The target is an amino acid racemase from Actinoallomurus sp. NBC_01490.

Target sequence: MYLRHGVEGLRRAGCEVLAVPCNTAHAFVPRLADEAGLELVSMIEVTADALTADGVRAAGVLATSGTLRAGLYADALRRRGVAVIEPDEHGQRQVMAAIRAVKGGDADPAHRRALTEVSRSLTDRGAERIVTACTELVLVLDDSGVSVPVIDPARLLARRVAAVALGREVRSSR

Starting minibinder sequence: MKTRNVDGLTFVFFRPEDPDGDSLVLLLIKAEDGRSIAVAFPSTPDDPTSDPRAHRIFRQILDAIREER

Modelled complex:
Amino acid sequence: MYLRHGVEGLRRAGCEVLAVPCNTAHAFVPRLADEAGLELVSMIEVTADALTADGVRAAGVLATSGTLRAGLYADALRRRGVAVIEPDEHGQRQVMAAIRAVKGGDADPAHRRALTEVSRSLTDRGAERIVTACTELVLVLDDSGVSVPVIDPARLLARRVAAVALGREVRSSR
Amino acid sequence: MKTRNVDGLTFVFFRPEDPDGDSLVLLLIKAEDGRSIAVAFPSTPDDPTSDPRAHRIFRQILDAIREER
């Protein structure tokens, strides 16, 4: 995926602030924004800031394996002293199956139950919040089966962008 | 660059000239302090302006602006 040309085009068109509501793109987008001279509102940093502001000490992260392997949430949370709890291999297979099911239109309630069990495993290991760091997981996970608040990064990003648009936020994250 | 209005939102489509580049679906916002904000969603090549993921996120932003005002 080559976001470089698009980001460079935005700067040439006079754009000053960039937000990208795509988790996996954050492996590259901070560097691209910096090189283009754009201020980035990072979905990952916004989420980590919100968890820190709530006094969260440990967060469970549900995401694609690619997002987890890239360390996107783990790095941001650890910089703020927040422990990151990820599914074990079995739980991660269940997360990936649920993501694929949403993309394929499969409404089997077994995926919802599996995500509840993965979430319970994370809370048993100390997670005080569950972060649904993938759009598809927001659609599957049933918050009523989770004993801690479920956090949607895209909603947090939307709130931060709105604050910037209304002149209420001077700096988001670096 | 193409412009499309849907449900009171203005979408701007940016396609890079690099043949290997992804399409971008943009929501452009002029902030009250004058800054230009782009919310950029990398989209599929078939019909980026109809991507429901982009519409959902862009609507969330518009709703948040209305609620925060």

All structures and effects on binding described here are computed predictions, not measurements.

Trial 1 makes the substitution A31R in the binder's third strand, where the alanine rests against target A165. The result is a predicted loss. The arginine still meets A165 and hydrogen-bonds to the backbone of target V164, but binder E32 loses its backbone hydrogen bond with A165 and its contact with target L166. The long side chain probably displaces the adjoining loop.

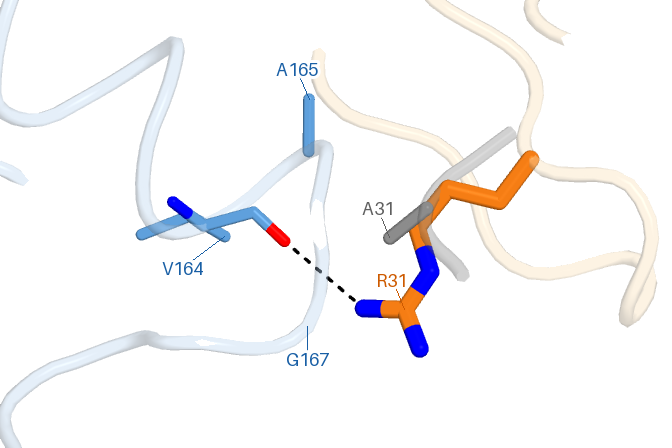
A31R beside target V164, A165 and G167, with the old side chain gray, the new one orange and target residues blue. Throughout, dashed lines are the polar contacts of just the one model drawn; the text follows the consensus of the predictions, so the two can differ.

Trial 2 tries G34Y in the binder's fourth strand, where the glycine only grazes target E16. A large predicted loss follows. The tyrosine lies against target A165 and L166, while binder A31 and E32 lose their hold on those same residues. The ring seems to compete with its neighbors for an occupied surface.

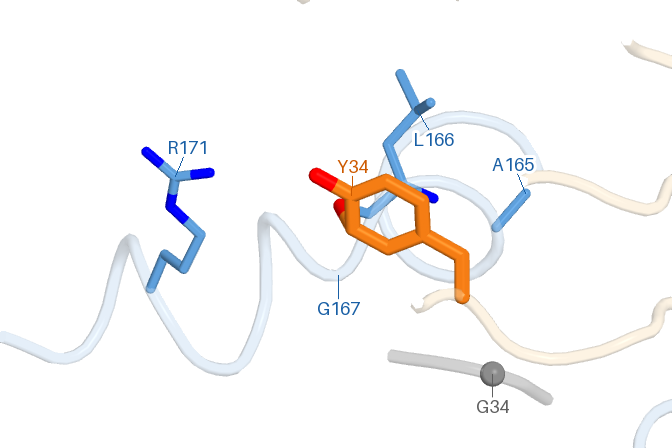
G34Y with target A165, L166, G167 and R171.

Trial 3 combines D18L, T49S and I61L. Binder D18, in a loop, brushes target H5; in the helix, T49 has no steady partner and I61 sits against target A158 and V161. Together they give a predicted loss. L18 only skims target H5 and G6, S49 remains free, and L61 keeps the isoleucine's partners. Binder E67 even gains a salt bridge with target R155, so the contacts do not explain the result.

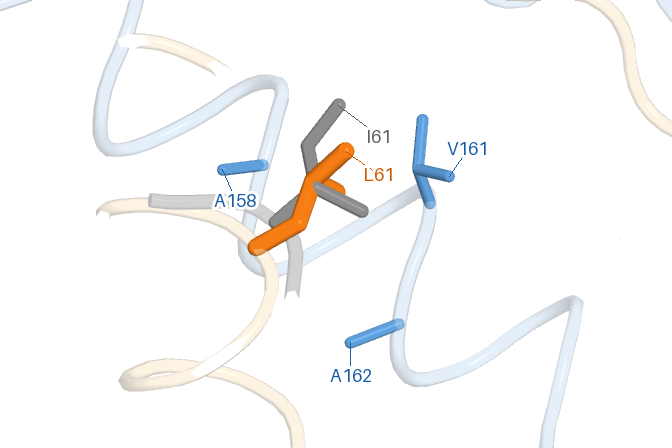
I61L with target A158, V161 and A162.

In trial 4, V39A shortens a fourth-strand residue that presses against target P21. The predicted loss is large. The alanine hardly reaches target A19 and P21, and new contacts from binder R35 and R56 do not compensate. Removing the valine's methyl groups likely leaves a gap in the hydrophobic center of the interface.

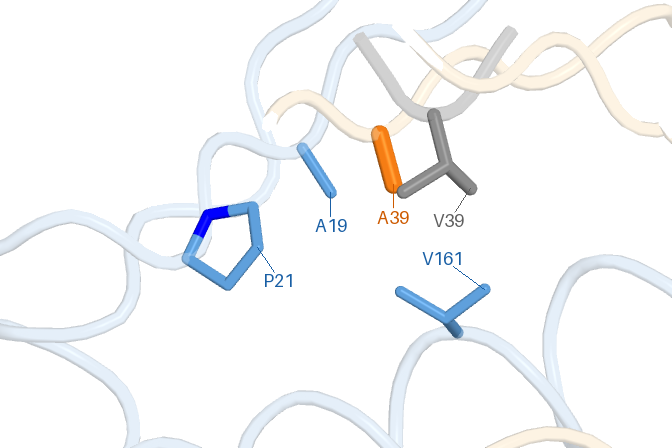
V39A with target A19, P21 and V161.

Trial 5 brings together F14Y, E32A and I37K. Binder F14 touches target G6, E32 holds target A165 and L166, and I37 nestles among target V17, V164 and A165. This set produces a large predicted loss. The binder shifts, Y14 and A32 have no steady partners, and binder S36 loses its backbone hydrogen bond with target V17. K37 keeps the isoleucine's neighbors, and a charge in that nonpolar patch is a plausible cost, though it is not tested alone.

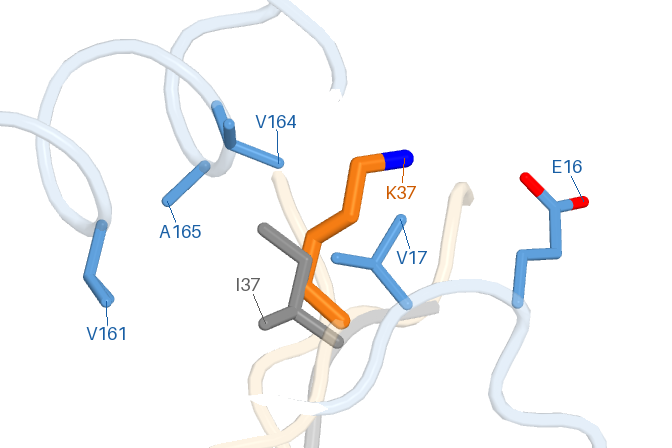
I37K with target E16, V17, V161, V164 and A165.

Trial 6 makes A38L, A64S and I65W. Binder A38 faces target L10 and C15 and forms backbone hydrogen bonds with target V17 and A19. In the binder's helix, A64 lightly meets target A158, R159 and A162, while I65 covers target A162, A165 and L166. Again there is a large predicted loss. L38 keeps its contacts and adds target L18, S64 leans on R159, and W65 no longer reaches A162. The extra bulk at 38 or 65 may fit poorly.

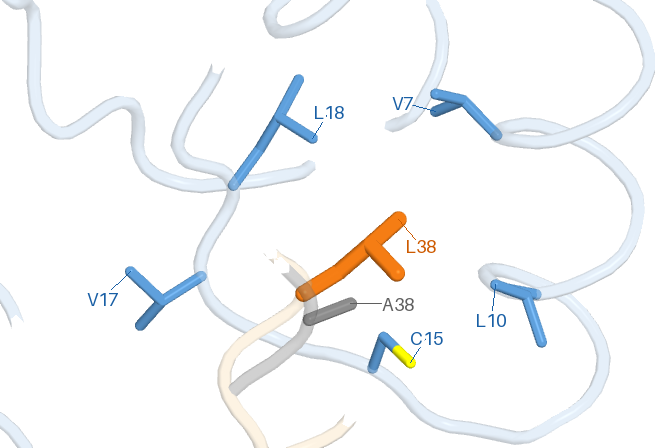
A38L with target V7, L10, C15, V17 and L18.

Trial 7 tests A64V alone, at the helix position just within reach of target A158, R159 and A162. Predicted binding is essentially unchanged, and the alanine stays. The valine settles against A162, suggesting room for a slightly larger group but little reward for it.

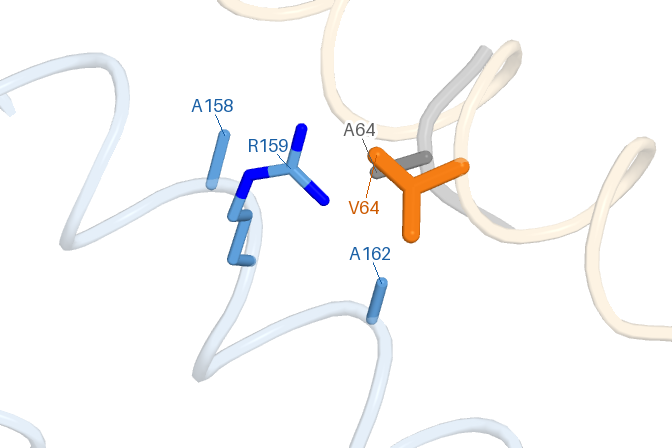
A64V with target A158, R159 and A162.

The substitutions in trial 8 are A31G, E32R and A40V. Binder A31 contacts target A165, E32 engages target A165 and L166, and A40 pairs with target A19 through the backbone. The combination comes out as a predicted loss. R32 preserves the glutamate's contacts, and V40 keeps the pairing while adding target L18, but G31 nearly loses touch with A165. The missing methyl group and glycine's flexibility could be responsible, as could either of the other changes.

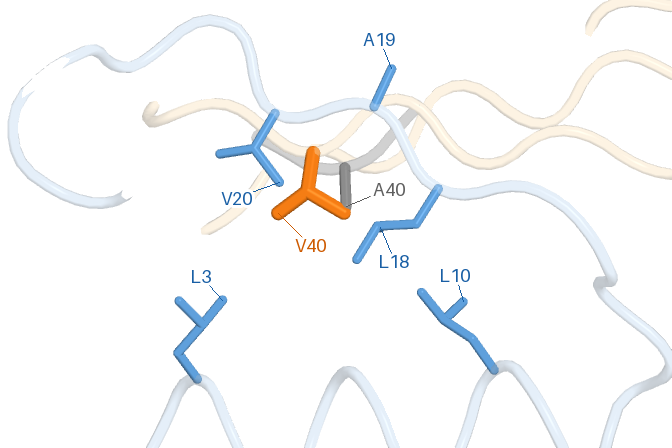
A40V with target L3, L10, L18, A19 and V20.

Trial 9 introduces A38R, V39F and I57L. Binder A38 lies against target L10 and C15 within the paired strand, and binder V39 and I57 both contact target P21. A large predicted loss results. The binder can no longer be placed reliably, so no new contacts can be read. Adjacent bulky side chains, one of them charged, might keep the binder and target strands from closing together.

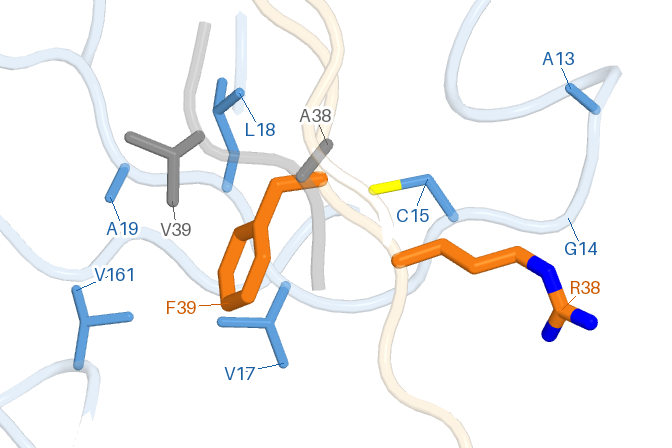
A38R and V39F, laid onto the earlier design's pose, with target A13, G14, C15, V17, L18, A19 and V161.

Trial 10 swaps in L24I on the binder's third strand, where the leucine lies over target G6. The prediction shows no real change, so the leucine is retained. The isoleucine turns to target L3, binder A38 loses target C15, and binder R56 picks up target V138. These exchanges appear to balance out.

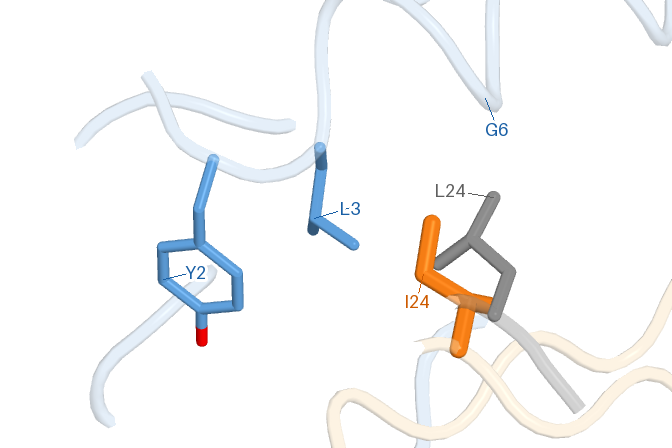
L24I with target Y2, L3 and G6.

Trial 11 joins D22H, S36K and I57M. Binder D22, in a loop, has only a faint contact with target Y2. Binder S36 pairs with the backbone of target E16 and V17, and I57, in the helix, touches target P21. The outcome is a predicted gain, and all three are carried forward in the best design so far.

H22 now rests against Y2, and K36 keeps the backbone pairing while lying along target G14 and C15. M57 spans target P21, A154 and A158. Elsewhere, binder I61 adds target A162 and binder R35 bonds to the backbone of target V164 and R168, although binder E68 loses a backbone hydrogen bond to R168. Broader packing is a likely reason, with flexible methionine suited to bridging the target's loop and helix, but the credit is shared.

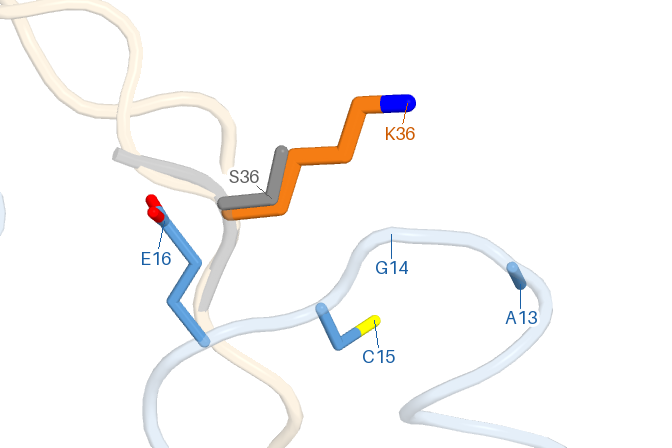
S36K with target A13, G14, C15 and E16.

Trial 12 applies L28D, D33S and A40V. Binder L28 and D33 are in marginal contact with target C15 and G167, respectively, and A40 pairs with target A19. Against the best design so far, this is a predicted loss. D28 has no steady partner, S33 bonds to the backbone of target V164, and V40 again adds target L18. Binder R35 gives up its hydrogen bonds to target V164 and R168, and binder I61 loses target A162. A charge at 28 may unsettle the binder's sheet; A40V, common to this trial and trial 8, is also suspect but is not isolated.

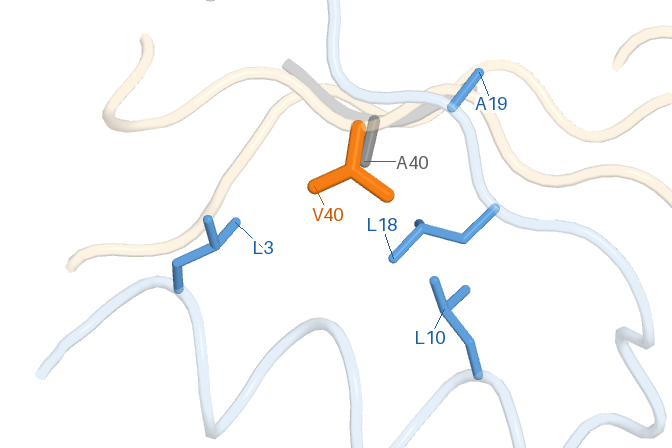
A40V with target L3, L10, L18 and A19.

For trial 13, the changes are L9M, D20E and I37A. Binder L9 skims target A165, D20 skims target H5, and I37 fills the space between target V17, V164 and A165. They yield a predicted loss. M9 meets A165 more fully and E20 drifts free, while A37 retains only V17. Emptying the space between the target's strand and helix is the likeliest cost, though the other substitutions may contribute.

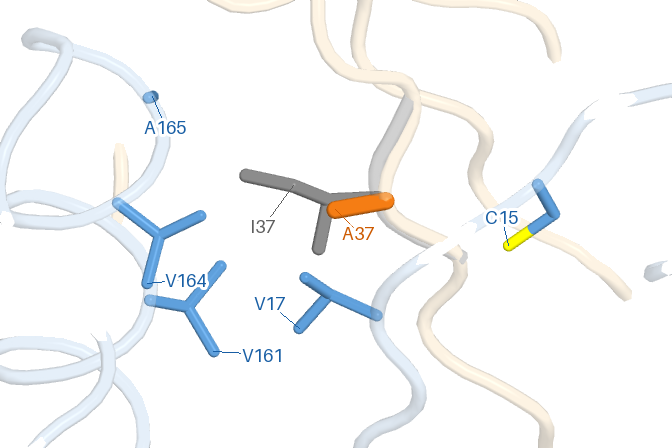
I37A with target C15, V17, V161, V164 and A165.

Trial 14 puts I61W in the binder's helix, where the isoleucine fits against target A158, V161 and A162. It brings a large predicted loss. The tryptophan keeps A158 and V161 but not A162. Binder M57 loses A158 and binder R35 loses its hydrogen bonds to the target backbone, despite new contacts elsewhere. The broad ring probably wedges the two helices out of their close fit.

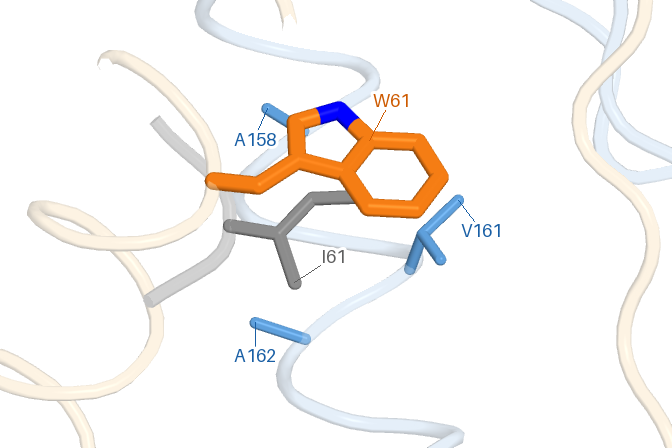
I61W with target A158, V161 and A162.

Trial 15 makes P48K in the loop before the binder's helix, where the proline has no steady target contact. A predicted gain follows, and K48 joins the best design so far. The lysine only grazes target K103, which hardly explains the result, and binder P42 regains contact with target C22. Replacing the rigid proline may let the loop settle better, or the positive charge may help in this acidic stretch of the binder.

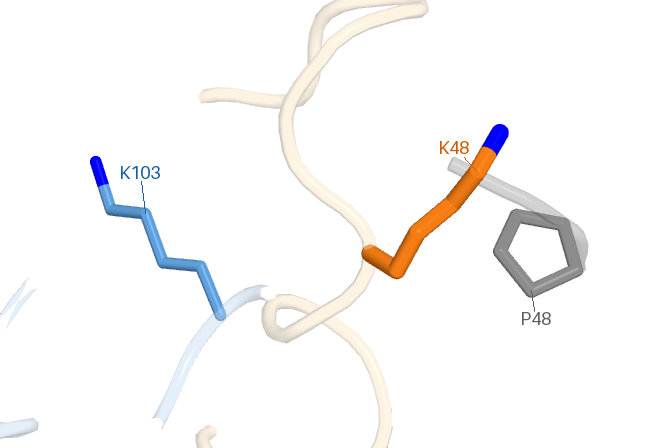
P48K near target K103, with the old binder laid onto the new pose.

In trial 16, L9N alters a residue of the binder's second strand that just reaches target A165. This registers as a predicted loss. The asparagine makes the same faint contact, so the interface offers no explanation. The leucine may instead support the binder's own hydrophobic core.

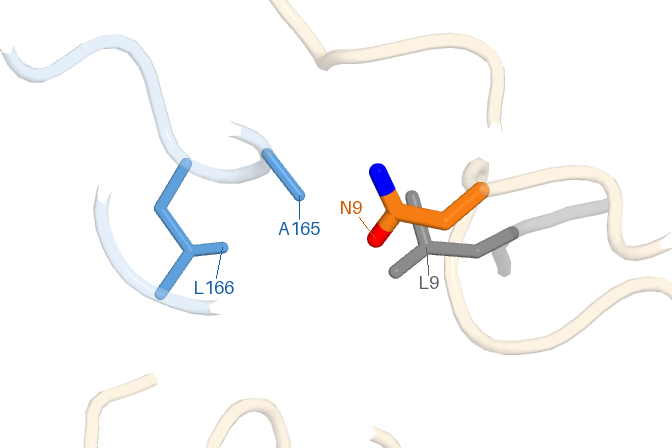
L9N with target A165 and L166.

Trial 17 groups L9N, A31R and E68Q. Binder L9 is at the edge of target A165 and A31 sits against it, while E68 touches target L166 and forms a salt bridge with target R168. The three amount to a large predicted loss. N9 still grazes A165, R31 bonds to the backbone of target V164, and binder E32 loses A165 and L166, as in trial 1. Q68 trades its former contacts for hydrogen bonds with target R159 and R168 and contact with target A163. Since L9N and A31R are each unfavorable alone, the salt bridge's worth remains unclear.

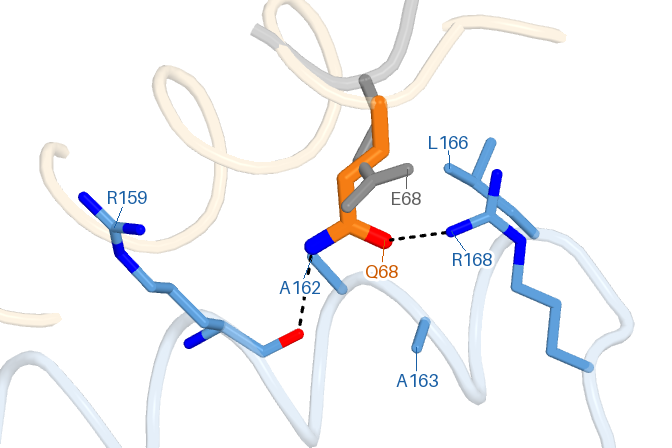
E68Q with target R159, A162, A163, L166 and R168.

Trial 18 tries K36A, trimming the binder lysine that runs along target G14 and C15 while its backbone pairs with target E16 and V17. Predicted binding holds about level, and the lysine is kept. The alanine loses G14 but preserves C15 and the pairing. The backbone seems to matter most here, which points toward D22H, I57M or both as the source of the gain in trial 11.

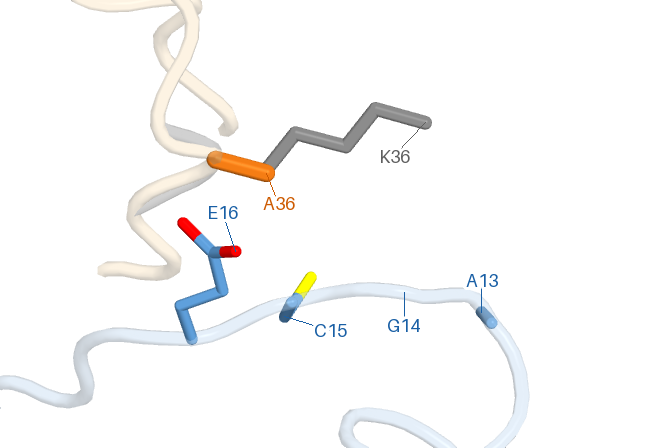
K36A with target A13, G14, C15 and E16.

The best design overall carries D22H, S36K, P48K and I57M. It shows a predicted gain over the start, and its interface is modelled with confidence.

Final sequence: MKTRNVDGLTFVFFRPEDPDGHSLVLLLIKAEDGRKIAVAFPSTPDDKTSDPRAHRMFRQILDAIREER

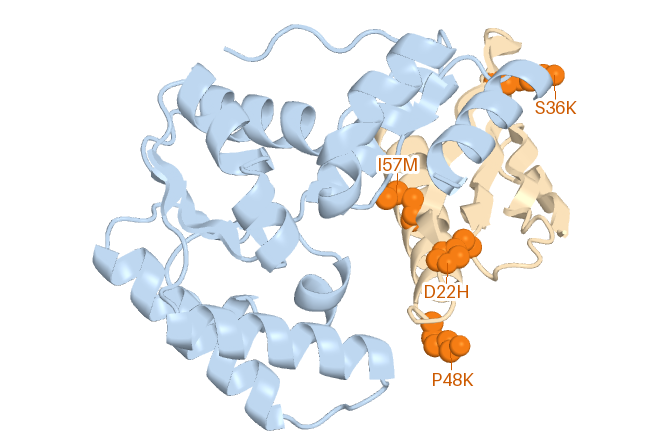
The final complex, with the target pale blue, the binder pale orange and side chains that differ from the start as orange spheres.

The predictions favor a binder that pairs its fourth strand with target E16 to A19 through the backbones of positions 36, 38 and 40. Position 36 accepts a short or long side chain. Position 39 needs more than alanine to cover target P21. Isoleucine at 37 and alanine at 38 and 40 remain the favored choices, although their replacements appear only in combinations.

Along the target helix from A154 to L166, the predictions favor medium-sized, nonpolar, nonaromatic binder side chains: methionine at 57 and isoleucine at 61 and 65, with alanine or valine at 64. Small residues at 31 and 34 leave binder E32 in place against target A165 and L166. At the margins, the favored design has histidine at 22 against target Y2, leucine or isoleucine at 24, leucine at 9, lysine at 48 and glutamate at 68 beside target R168.

The changes to avoid, by these predictions, are large side chains at binder 31, 34 and 61, a gap at 39, a polar residue at 9 and probably charge at 37 or 38. A new contact is seldom worth displacing the backbone hydrogen bonds and close packing already present.